The target is the polymerase nucleotidyl transferase domain-containing protein from Planctomycetota, possibly a single domain of it.

Target sequence: MIESKRDYSKEIADICKQHNVKYMGLRGSSYDQENIGTEDPEIYFLVEFFPMEPKEYGRCYFGLEKELENLFGREVILCDLTGITLPELLGPLTKRKTDIYKA

Starting binder, a minibinder of 75 residues: NKERKRILFNQLLKKYQEWAIAKKILKYLKANGSDDDEDKEAIKKMEKQLEELQKQINDLLKAYKEAIKEEEADQ

This is the structural model for those sequences.
Amino acid sequence: MIESKRDYSKEIADICKQHNVKYMGLRGSSYDQENIGTEDPEIYFLVEFFPMEPKEYGRCYFGLEKELENLFGREVILCDLTGITLPELLGPLTKRKTDIYKA
Amino acid sequence: NKERKRILFNQLLKKYQEWAIAKKILKYLKANGSDDDEDKEAIKKMEKQLEELQKQINDLLKAYKEAIKEEEADQ
């Protein structure tokens, strides 16, 4: 029996609520539109957290990373949008994003 | 090539995230650390780590910008 992947929206929402997440998106792949190449082994998420005390940031960031890795079985890269100030990174990251959770 | 641009972007992004996290941790340590020698040593170690990360980011950014120019010249 072949099991197909399911909609993860409920699990993602629960994990995001537990980790003070305001917004989560997926980074779009340029491979779908302009270039054909090897897919990255990691999943790149875009995240924004609600304001929080500095001591809680580590728990939320690394806890979120671990829970998403457990959920999807792949290495996860969390791109905290509030910390990315380089235009060379921010522009391409947000151009083809897909929104997956909004608090 | 196009692959080089993609690889460098991902490397730059990963290193930048590492730097941003270390920067937040350092801010916390300075605001909540005591005057004991262990806290002062942890701060110095983190400051040195931030300097290394900044240098690596600068090198990756330069390489990424060069890859952009190479891709544009091939088109």

Every structure and every effect on binding described here is computed by a structure prediction model, not measured, and real binding may differ.

What happens when I21, in the middle of the binder's first helix, is trimmed to valine (I21V)? The design is predicted to bind better than the starting design, so V21 is carried forward into the template, the best design so far, against which the next one is compared. I21 rests on the target's Y61 and F62. V21 keeps both neighbors and also reaches the target's Y57. Nearby, the binder's K24 gains a salt bridge with the target's D80 and an H-bond to T82, while Y64 on the second helix now packs against E88. Perhaps the slimmer side chain lets the helix settle closer to this aromatic patch.

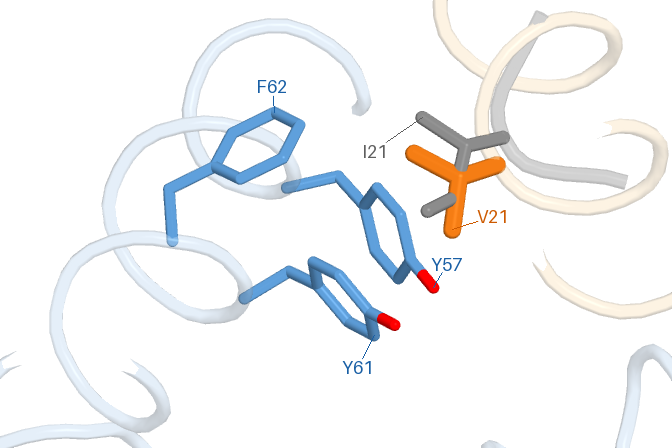
Close-up of I21V, with the old side chain in gray, the new one in orange and the target's Y57, Y61 and F62 in blue. In every panel, a dashed line is a polar contact in that particular model; some don't hold up in repeat predictions, and the text doesn't count them.

How does the template respond to K14N + Y16N on the first helix, together with K65H on the second? Computed binding goes down, and the template stays as it was. K14 forms a salt bridge with the target's E42 and lies against I77; N14 makes only faint contact with Y44 and I77. Y16 covers the target's I84, L86 and L89 and H-bonds to T85, whereas N16 keeps only L89 and an H-bond to the backbone of G83. At the second helix, H65 replaces a salt bridge with the target's E88 by an H-bond. Asparagine is short and uncharged, which probably costs both charge pairing and nonpolar cover, though the three substitutions can't be told apart.

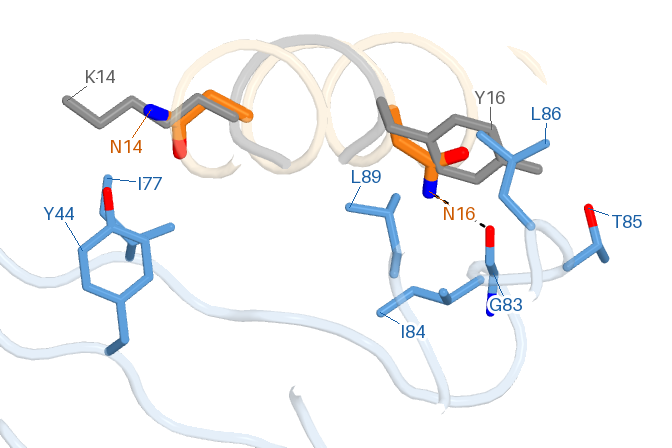
Close-up of K14N and Y16N with the target's Y44, I77, G83, I84, T85, L86 and L89.

Can the first helix take Y16P + K24E while L61I changes the second? This design is predicted to bind far worse, and it is set aside. In the template, Y16 covers I84, L86 and L89 of the target, K24 pairs with D80 and H-bonds to T82, and L61 touches L86 and E88. For the new side chains the model gives no placement reliable enough to read contacts from. Proline tends to break a helix, and a glutamate at 24 would put negative charge near the target's D80, so either could contribute. The design doesn't show which matters more, or whether L61I plays a part.

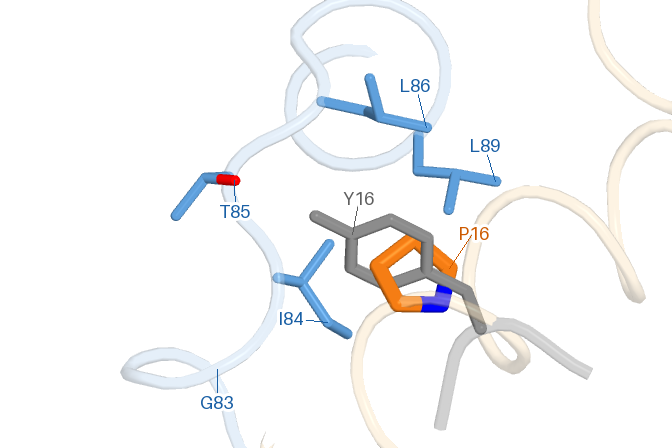
Close-up of Y16P, laid onto the earlier design's pose, with the target's G83, I84, T85, L86 and L89.

What does the template make of R6Q + Y16M + A20G, all on the first helix? Computed binding drops by a large margin, and none of the three is kept. R6 forms a salt bridge with the target's D40, Y16 has the nonpolar contacts and the T85 H-bond already described, and A20 sits against G83. Once more the predicted pose is too uncertain to say what the replacements touch. Glutamine can't supply arginine's charge, methionine has no aromatic ring, and glycine makes a helix more flexible. Any of these might hurt, and the result doesn't separate them.

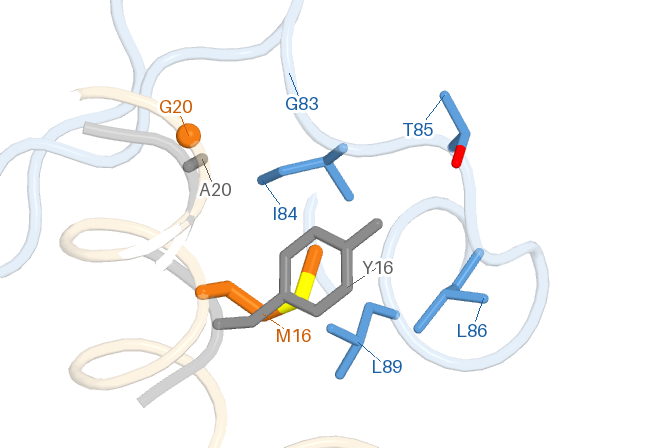
Close-up of Y16M and A20G with the target's G83, I84, T85, L86 and L89.

How does N10A + V21I + Y28D fare along the same helix? It is predicted to bind far worse than the template, which remains unchanged. N10 H-bonds to the target's R27 and D40 and packs against Y44, but A10 only grazes Y44. I21 touches the same Y57, Y61 and F62 as V21 did. Y28 lies on the target's P54 and K55, where D28 now has little contact. Elsewhere the binder's R6 loses its salt bridge with D40 and Q17 lets go of C79 and D80, while K14 picks up a salt bridge with E75 and L13 reaches I77. Alanine can't replace asparagine's polar contacts, a likely part of the loss, but the substitutions came together.

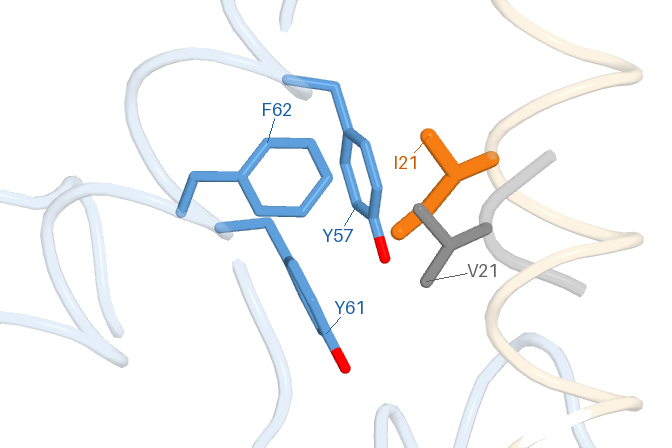
Close-up of V21I with the target's Y57, Y61 and F62.

What if K2R, near the start of the first helix, is joined by Y28D near that helix's far end and K65R on the second? Computed binding goes up, and all three substitutions enter the template. Position 2 has no lasting contact with the target either before or after. D28 stays against the target's P54 and K55, as Y28 did, and adds an H-bond to the backbone of K55. R65 keeps the salt bridge with E88, although the binder's L61 and Y64 no longer pack on that residue. An acidic side chain may suit the neighborhood of the positively charged K55, but no single substitution can claim the gain.

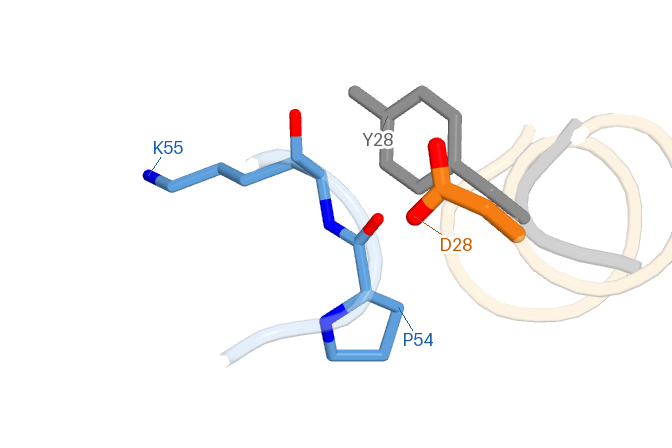
Close-up of Y28D with the target's P54 and K55.

Does it matter if V21 goes back to isoleucine (V21I) with nothing else altered? The design is predicted to bind worse, so V21 stays in the template. I21 still packs on the target's Y61 and F62 but loses Y57. One turn earlier on the helix, the binder's Q17 also gives up its packing against L78, C79 and D80. The added bulk may nudge this stretch of helix off its best fit, which would agree with the gain seen when the isoleucine was first trimmed.

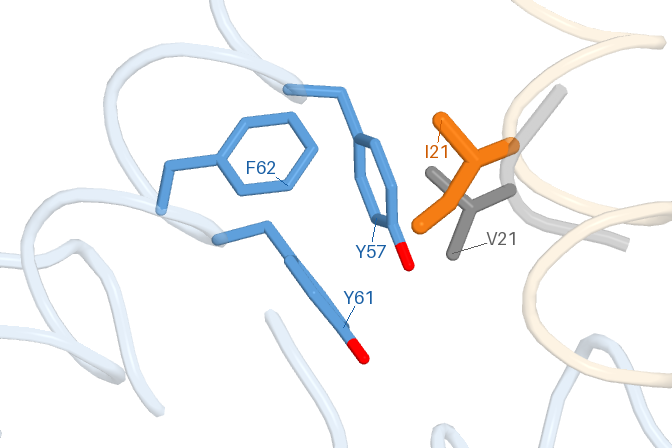
Close-up of V21I with the target's Y57, Y61 and F62.

How do N10A + A20K + K27D, spread along the first helix, compare with the template? Much worse by prediction, and the template is kept. A10 loses the H-bonds to the target's R27 and D40 and only brushes Y44 and I77. K20 does find partners: a salt bridge with D80, an H-bond to the backbone of T82 and packing on Y57. Position 27 has no steady contact either way. The whole binder shifts on the target, however, and Y16 loses its T85 H-bond along with L86 and L89. The new lysine contacts evidently don't make up for the rest, perhaps because a long side chain is hard to fit where alanine sat close to G83.

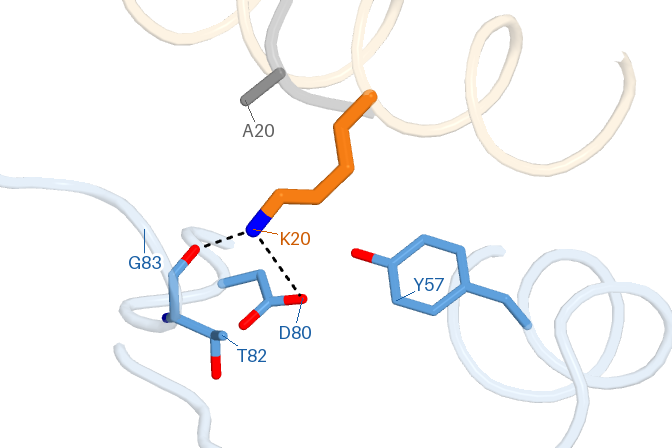
Close-up of A20K with the target's Y57, D80, T82 and G83.

And N10A by itself? Computed binding goes down, though less steeply than in the combinations that included it, and N10 stays. The H-bonds to the target's R27 and D40 vanish, leaving A10 in weak contact with E42, Y44 and I77. The surroundings rearrange too: the binder's R6 leaves D40 for E42 and P41, K14 loses its salt bridge with E42, and Y16 loses its H-bond to T85. With no polar group on its side chain, alanine probably leaves R27 and D40 poorly satisfied.

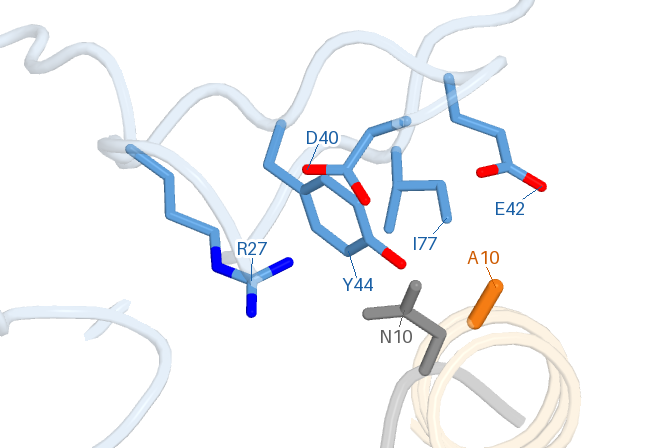
Close-up of N10A with the target's R27, D40, E42, Y44 and I77.

What becomes of the interface when the charged K14 turns into a nonpolar isoleucine (K14I)? The design is predicted to bind worse, and K14 is retained. I14 still packs against the target's I77, as the lysine did, but the salt bridge with E42 is gone. Since the nonpolar contact survives, the missing positive charge opposite E42 is the likeliest reason for the drop.

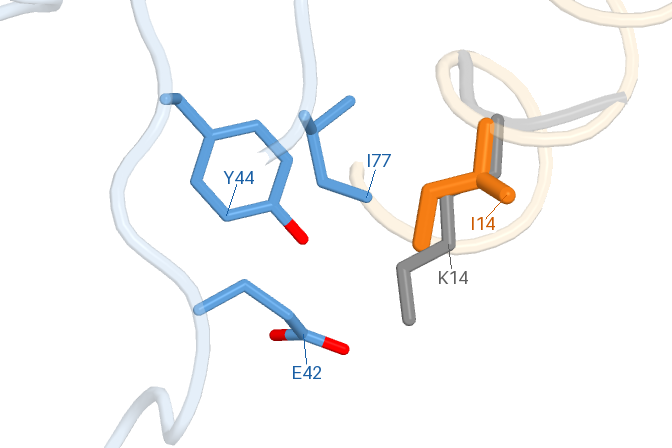
Close-up of K14I with the target's E42, Y44 and I77.

Can glutamine stand in at two places at once, Y16Q on the first helix and R65Q on the second? Computed binding falls, and the template keeps Y16 and R65. Q16 still lies on the target's I84, L86 and L89, but it H-bonds to the backbone of G83 instead of to T85. Q65 holds E88 by an H-bond where R65 had a salt bridge. Some packing appears, from the binder's L12 on L86, L13 on L89 and L61 on E88, while Q17 loses L78 and D80. Glutamine lacks both tyrosine's ring and arginine's charge, and either shortfall could account for the result.

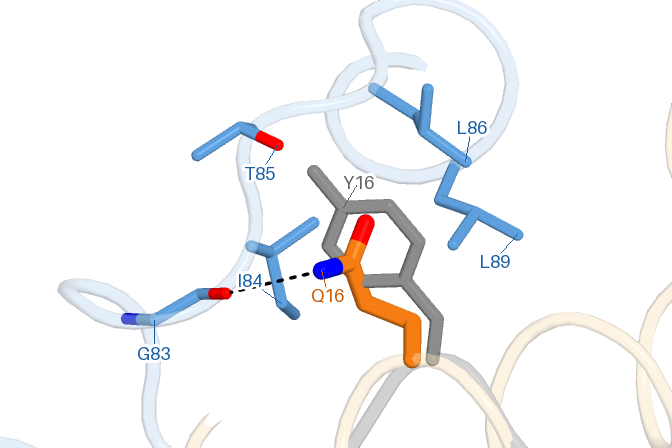
Close-up of Y16Q with the target's G83, I84, T85, L86 and L89.

What is the effect of L13T + Q17M + V21I, which remodel one stretch of the first helix? Almost none: predicted binding is about level with the template, which therefore stands. T13 keeps the target's Y44 and L93 but loses C79. M17 gives up L78 and an H-bond to the backbone of D80, holds on to C79 and D80, and gains I84. I21 again lacks Y57. Around them, the binder's Y16 adds an H-bond to the backbone of T85, while L12 loses L89 and A20 loses G83. Gains and losses may simply cancel, but the design can't show which substitution helps and which harms.

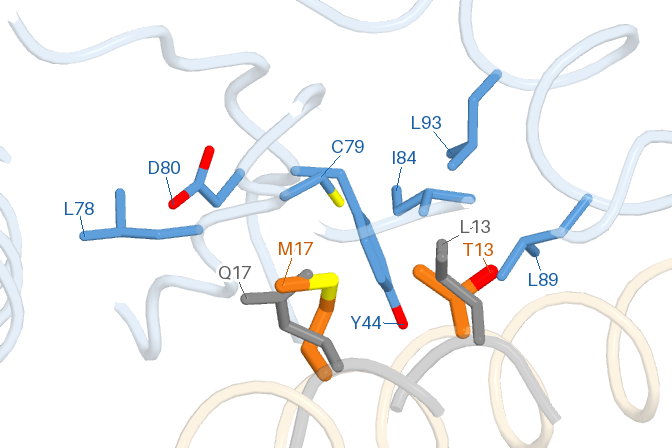
Close-up of L13T and Q17M with the target's Y44, L78, C79, D80, I84, L89 and L93.

Does the charge at position 2 count, if arginine is swapped for isoleucine (R2I)? Predicted binding hardly changes, and R2 remains in the template. Neither side chain keeps a steady contact with the target. That fits a position near the end of the helix where the side chain has little to hold, so its identity appears to matter little here.

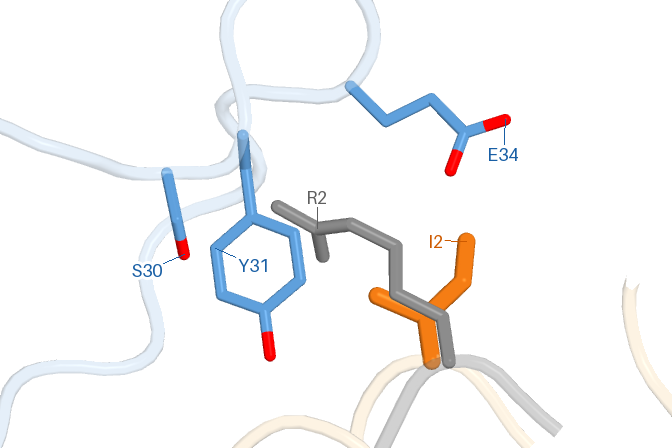
Close-up of R2I with the target's S30, Y31 and E34.

What do Q17M + I25L do on the inward face of the first helix? The design is predicted to bind better, and M17 and L25 both join the template. Q17 touches the target's L78, C79 and D80 and H-bonds to the backbone of D80. M17 drops L78 and that H-bond but packs on C79, D80 and I84. L25 rests on F62 just as I25 did, so its contacts explain nothing. The binder's Y16 also gains an H-bond to the backbone of T85. Methionine's long, nonpolar side chain plausibly suits C79 and I84 better than glutamine does, though the pair was tried only together.

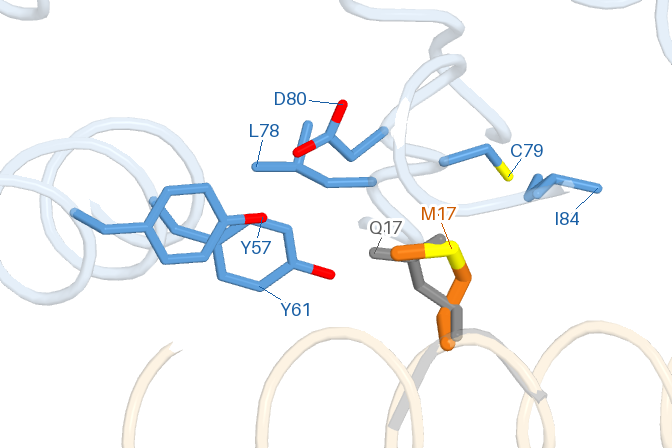
Close-up of Q17M with the target's Y57, Y61, L78, C79, D80 and I84.

How does the updated template take L13V + A20Y + V21I? Computed binding stays about where it was, so the template is left alone. V13 keeps the target's L93 but loses Y44 and C79, as might be expected of a smaller side chain. Y20 does the opposite, adding Y57 and D80 to the G83 contact that A20 already had. I21 is once more without Y57. The binder's M17 gains Y61 and K27 gains P54, while K24 loses its salt bridge with D80 and L25 loses F62. The larger aromatic side chain at 20 may offset losses elsewhere, but that balance isn't isolated.

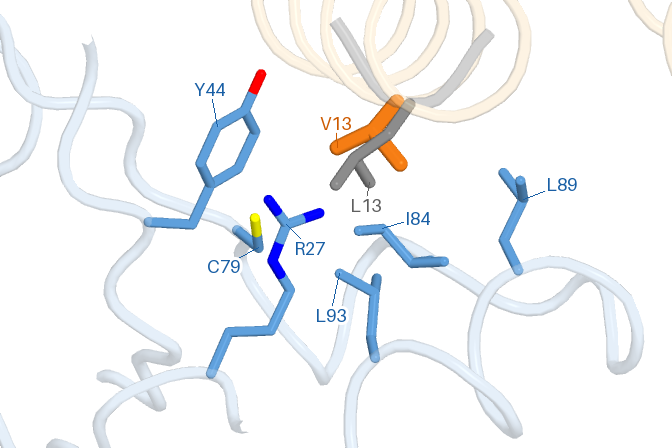
Close-up of L13V with the target's R27, Y44, C79, I84, L89 and L93.

What follows from L12E on the first helix combined with L61M on the second? Predicted binding is far worse, and both leucines stay. L12 packs on the target's L89. E12 still touches that leucine but brings its negative charge close to the target's E88. M61 moves from L86 to E88. Small gains, such as the binder's F9 on Y31 and Y16 H-bonding to the backbone of G83, don't rescue the design, and A20 loses G83. Repulsion between like charges is a natural suspect, although L61M could add to the damage.

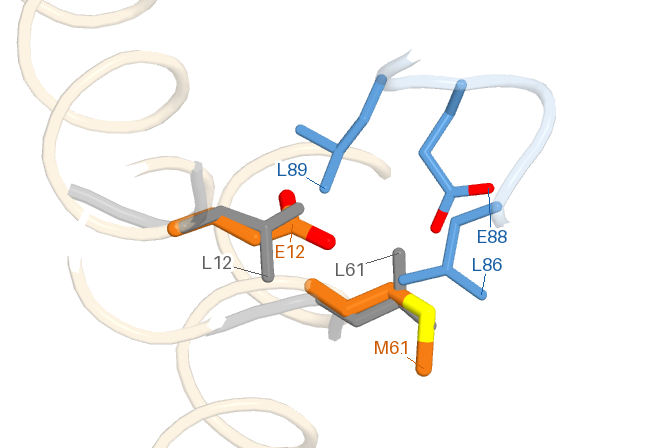
Close-up of L12E and L61M with the target's L86, E88 and L89.

Is there room for A20K + L25W on the first helix, alongside L61I on the second? By prediction this binds far worse than the template, which is unchanged. K20 trades the target's G83 for packing on D80 and an H-bond to the backbone of T82. W25 still rests on F62, and I61 still rests on L86. The losses lie around them: the binder's K24 gives up its salt bridge with D80, Y16 its H-bond to T85, and V21 its contact with Y57. A second lysine beside D80 may disturb K24, and tryptophan's size may add strain, but the share of each is unknown.

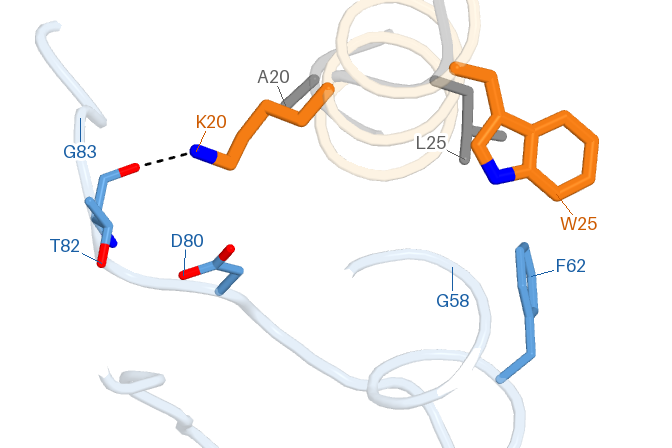
Close-up of A20K and L25W with the target's G58, F62, D80, T82 and G83.

Does N10A look any different now that M17 and L25 are in place? No, computed binding goes down again, and N10 is kept. A10 loses the H-bonds to the target's R27 and D40 and has only slight contact with E42, Y44 and I77. The binder's F9 moves onto R27 and Y44 and L13 onto I77, but A20 loses G83, K24 its salt bridge with D80, and L25 its hold on F62. The same likely reason applies on both backgrounds: alanine can't make asparagine's polar contacts.

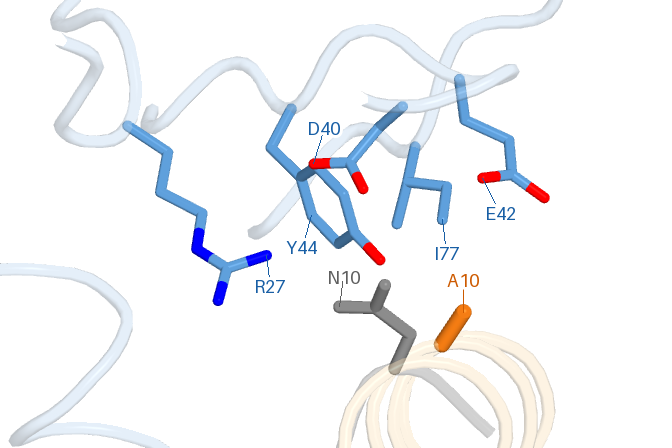
Close-up of N10A with the target's R27, D40, E42, Y44 and I77.

The best design overall is therefore the template carrying K2R + Q17M + I21V + I25L + Y28D + K65R. It is predicted to bind far better than the starting design, and the model is confident in its interface.

Final binder: NRERKRILFNQLLKKYMEWAVAKKLLKDLKANGSDDDEDKEAIKKMEKQLEELQKQINDLLKAYREAIKEEEADQ

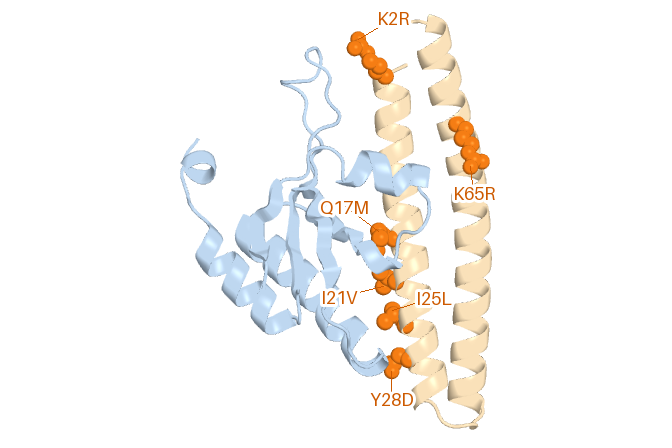
The whole final complex, with the target in pale blue, the binder in pale orange and the side chains that differ from the start shown as orange spheres.

What does this target want from a binder? The predictions favor one long helix that does most of the work, with a second helix adding support near the target's L86 and E88. The clearest lesson is at position 10, where asparagine H-bonds to the target's R27 and D40: alanine alone lowers computed binding on two backgrounds. Position 14 wants a positive charge facing E42, since a nonpolar side chain keeps I77 and still does worse. Position 21 favors valine against Y57, Y61 and F62; isoleucine alone is worse, though combinations containing it can break even.

Other lessons carry more doubt, because the substitutions came in company. Tyrosine looks best at 16, where it covers I84, L86 and L89 and H-bonds to T85; every replacement tried there sits in a weaker design. Methionine at 17, aspartate at 28 and arginine at 65 all belong to improved designs, near C79 and I84, K55 and E88 respectively. Position 13 seems more forgiving of smaller side chains, and position 2 shows little preference.

As for what to avoid, the predictions speak against negative charge near E88 and D80, proline within the main helix, and lysine at 20, which appears only in designs that fare far worse even though it finds new partners. New contacts alone are a poor guide if they disturb the polar and charged pairs already in place.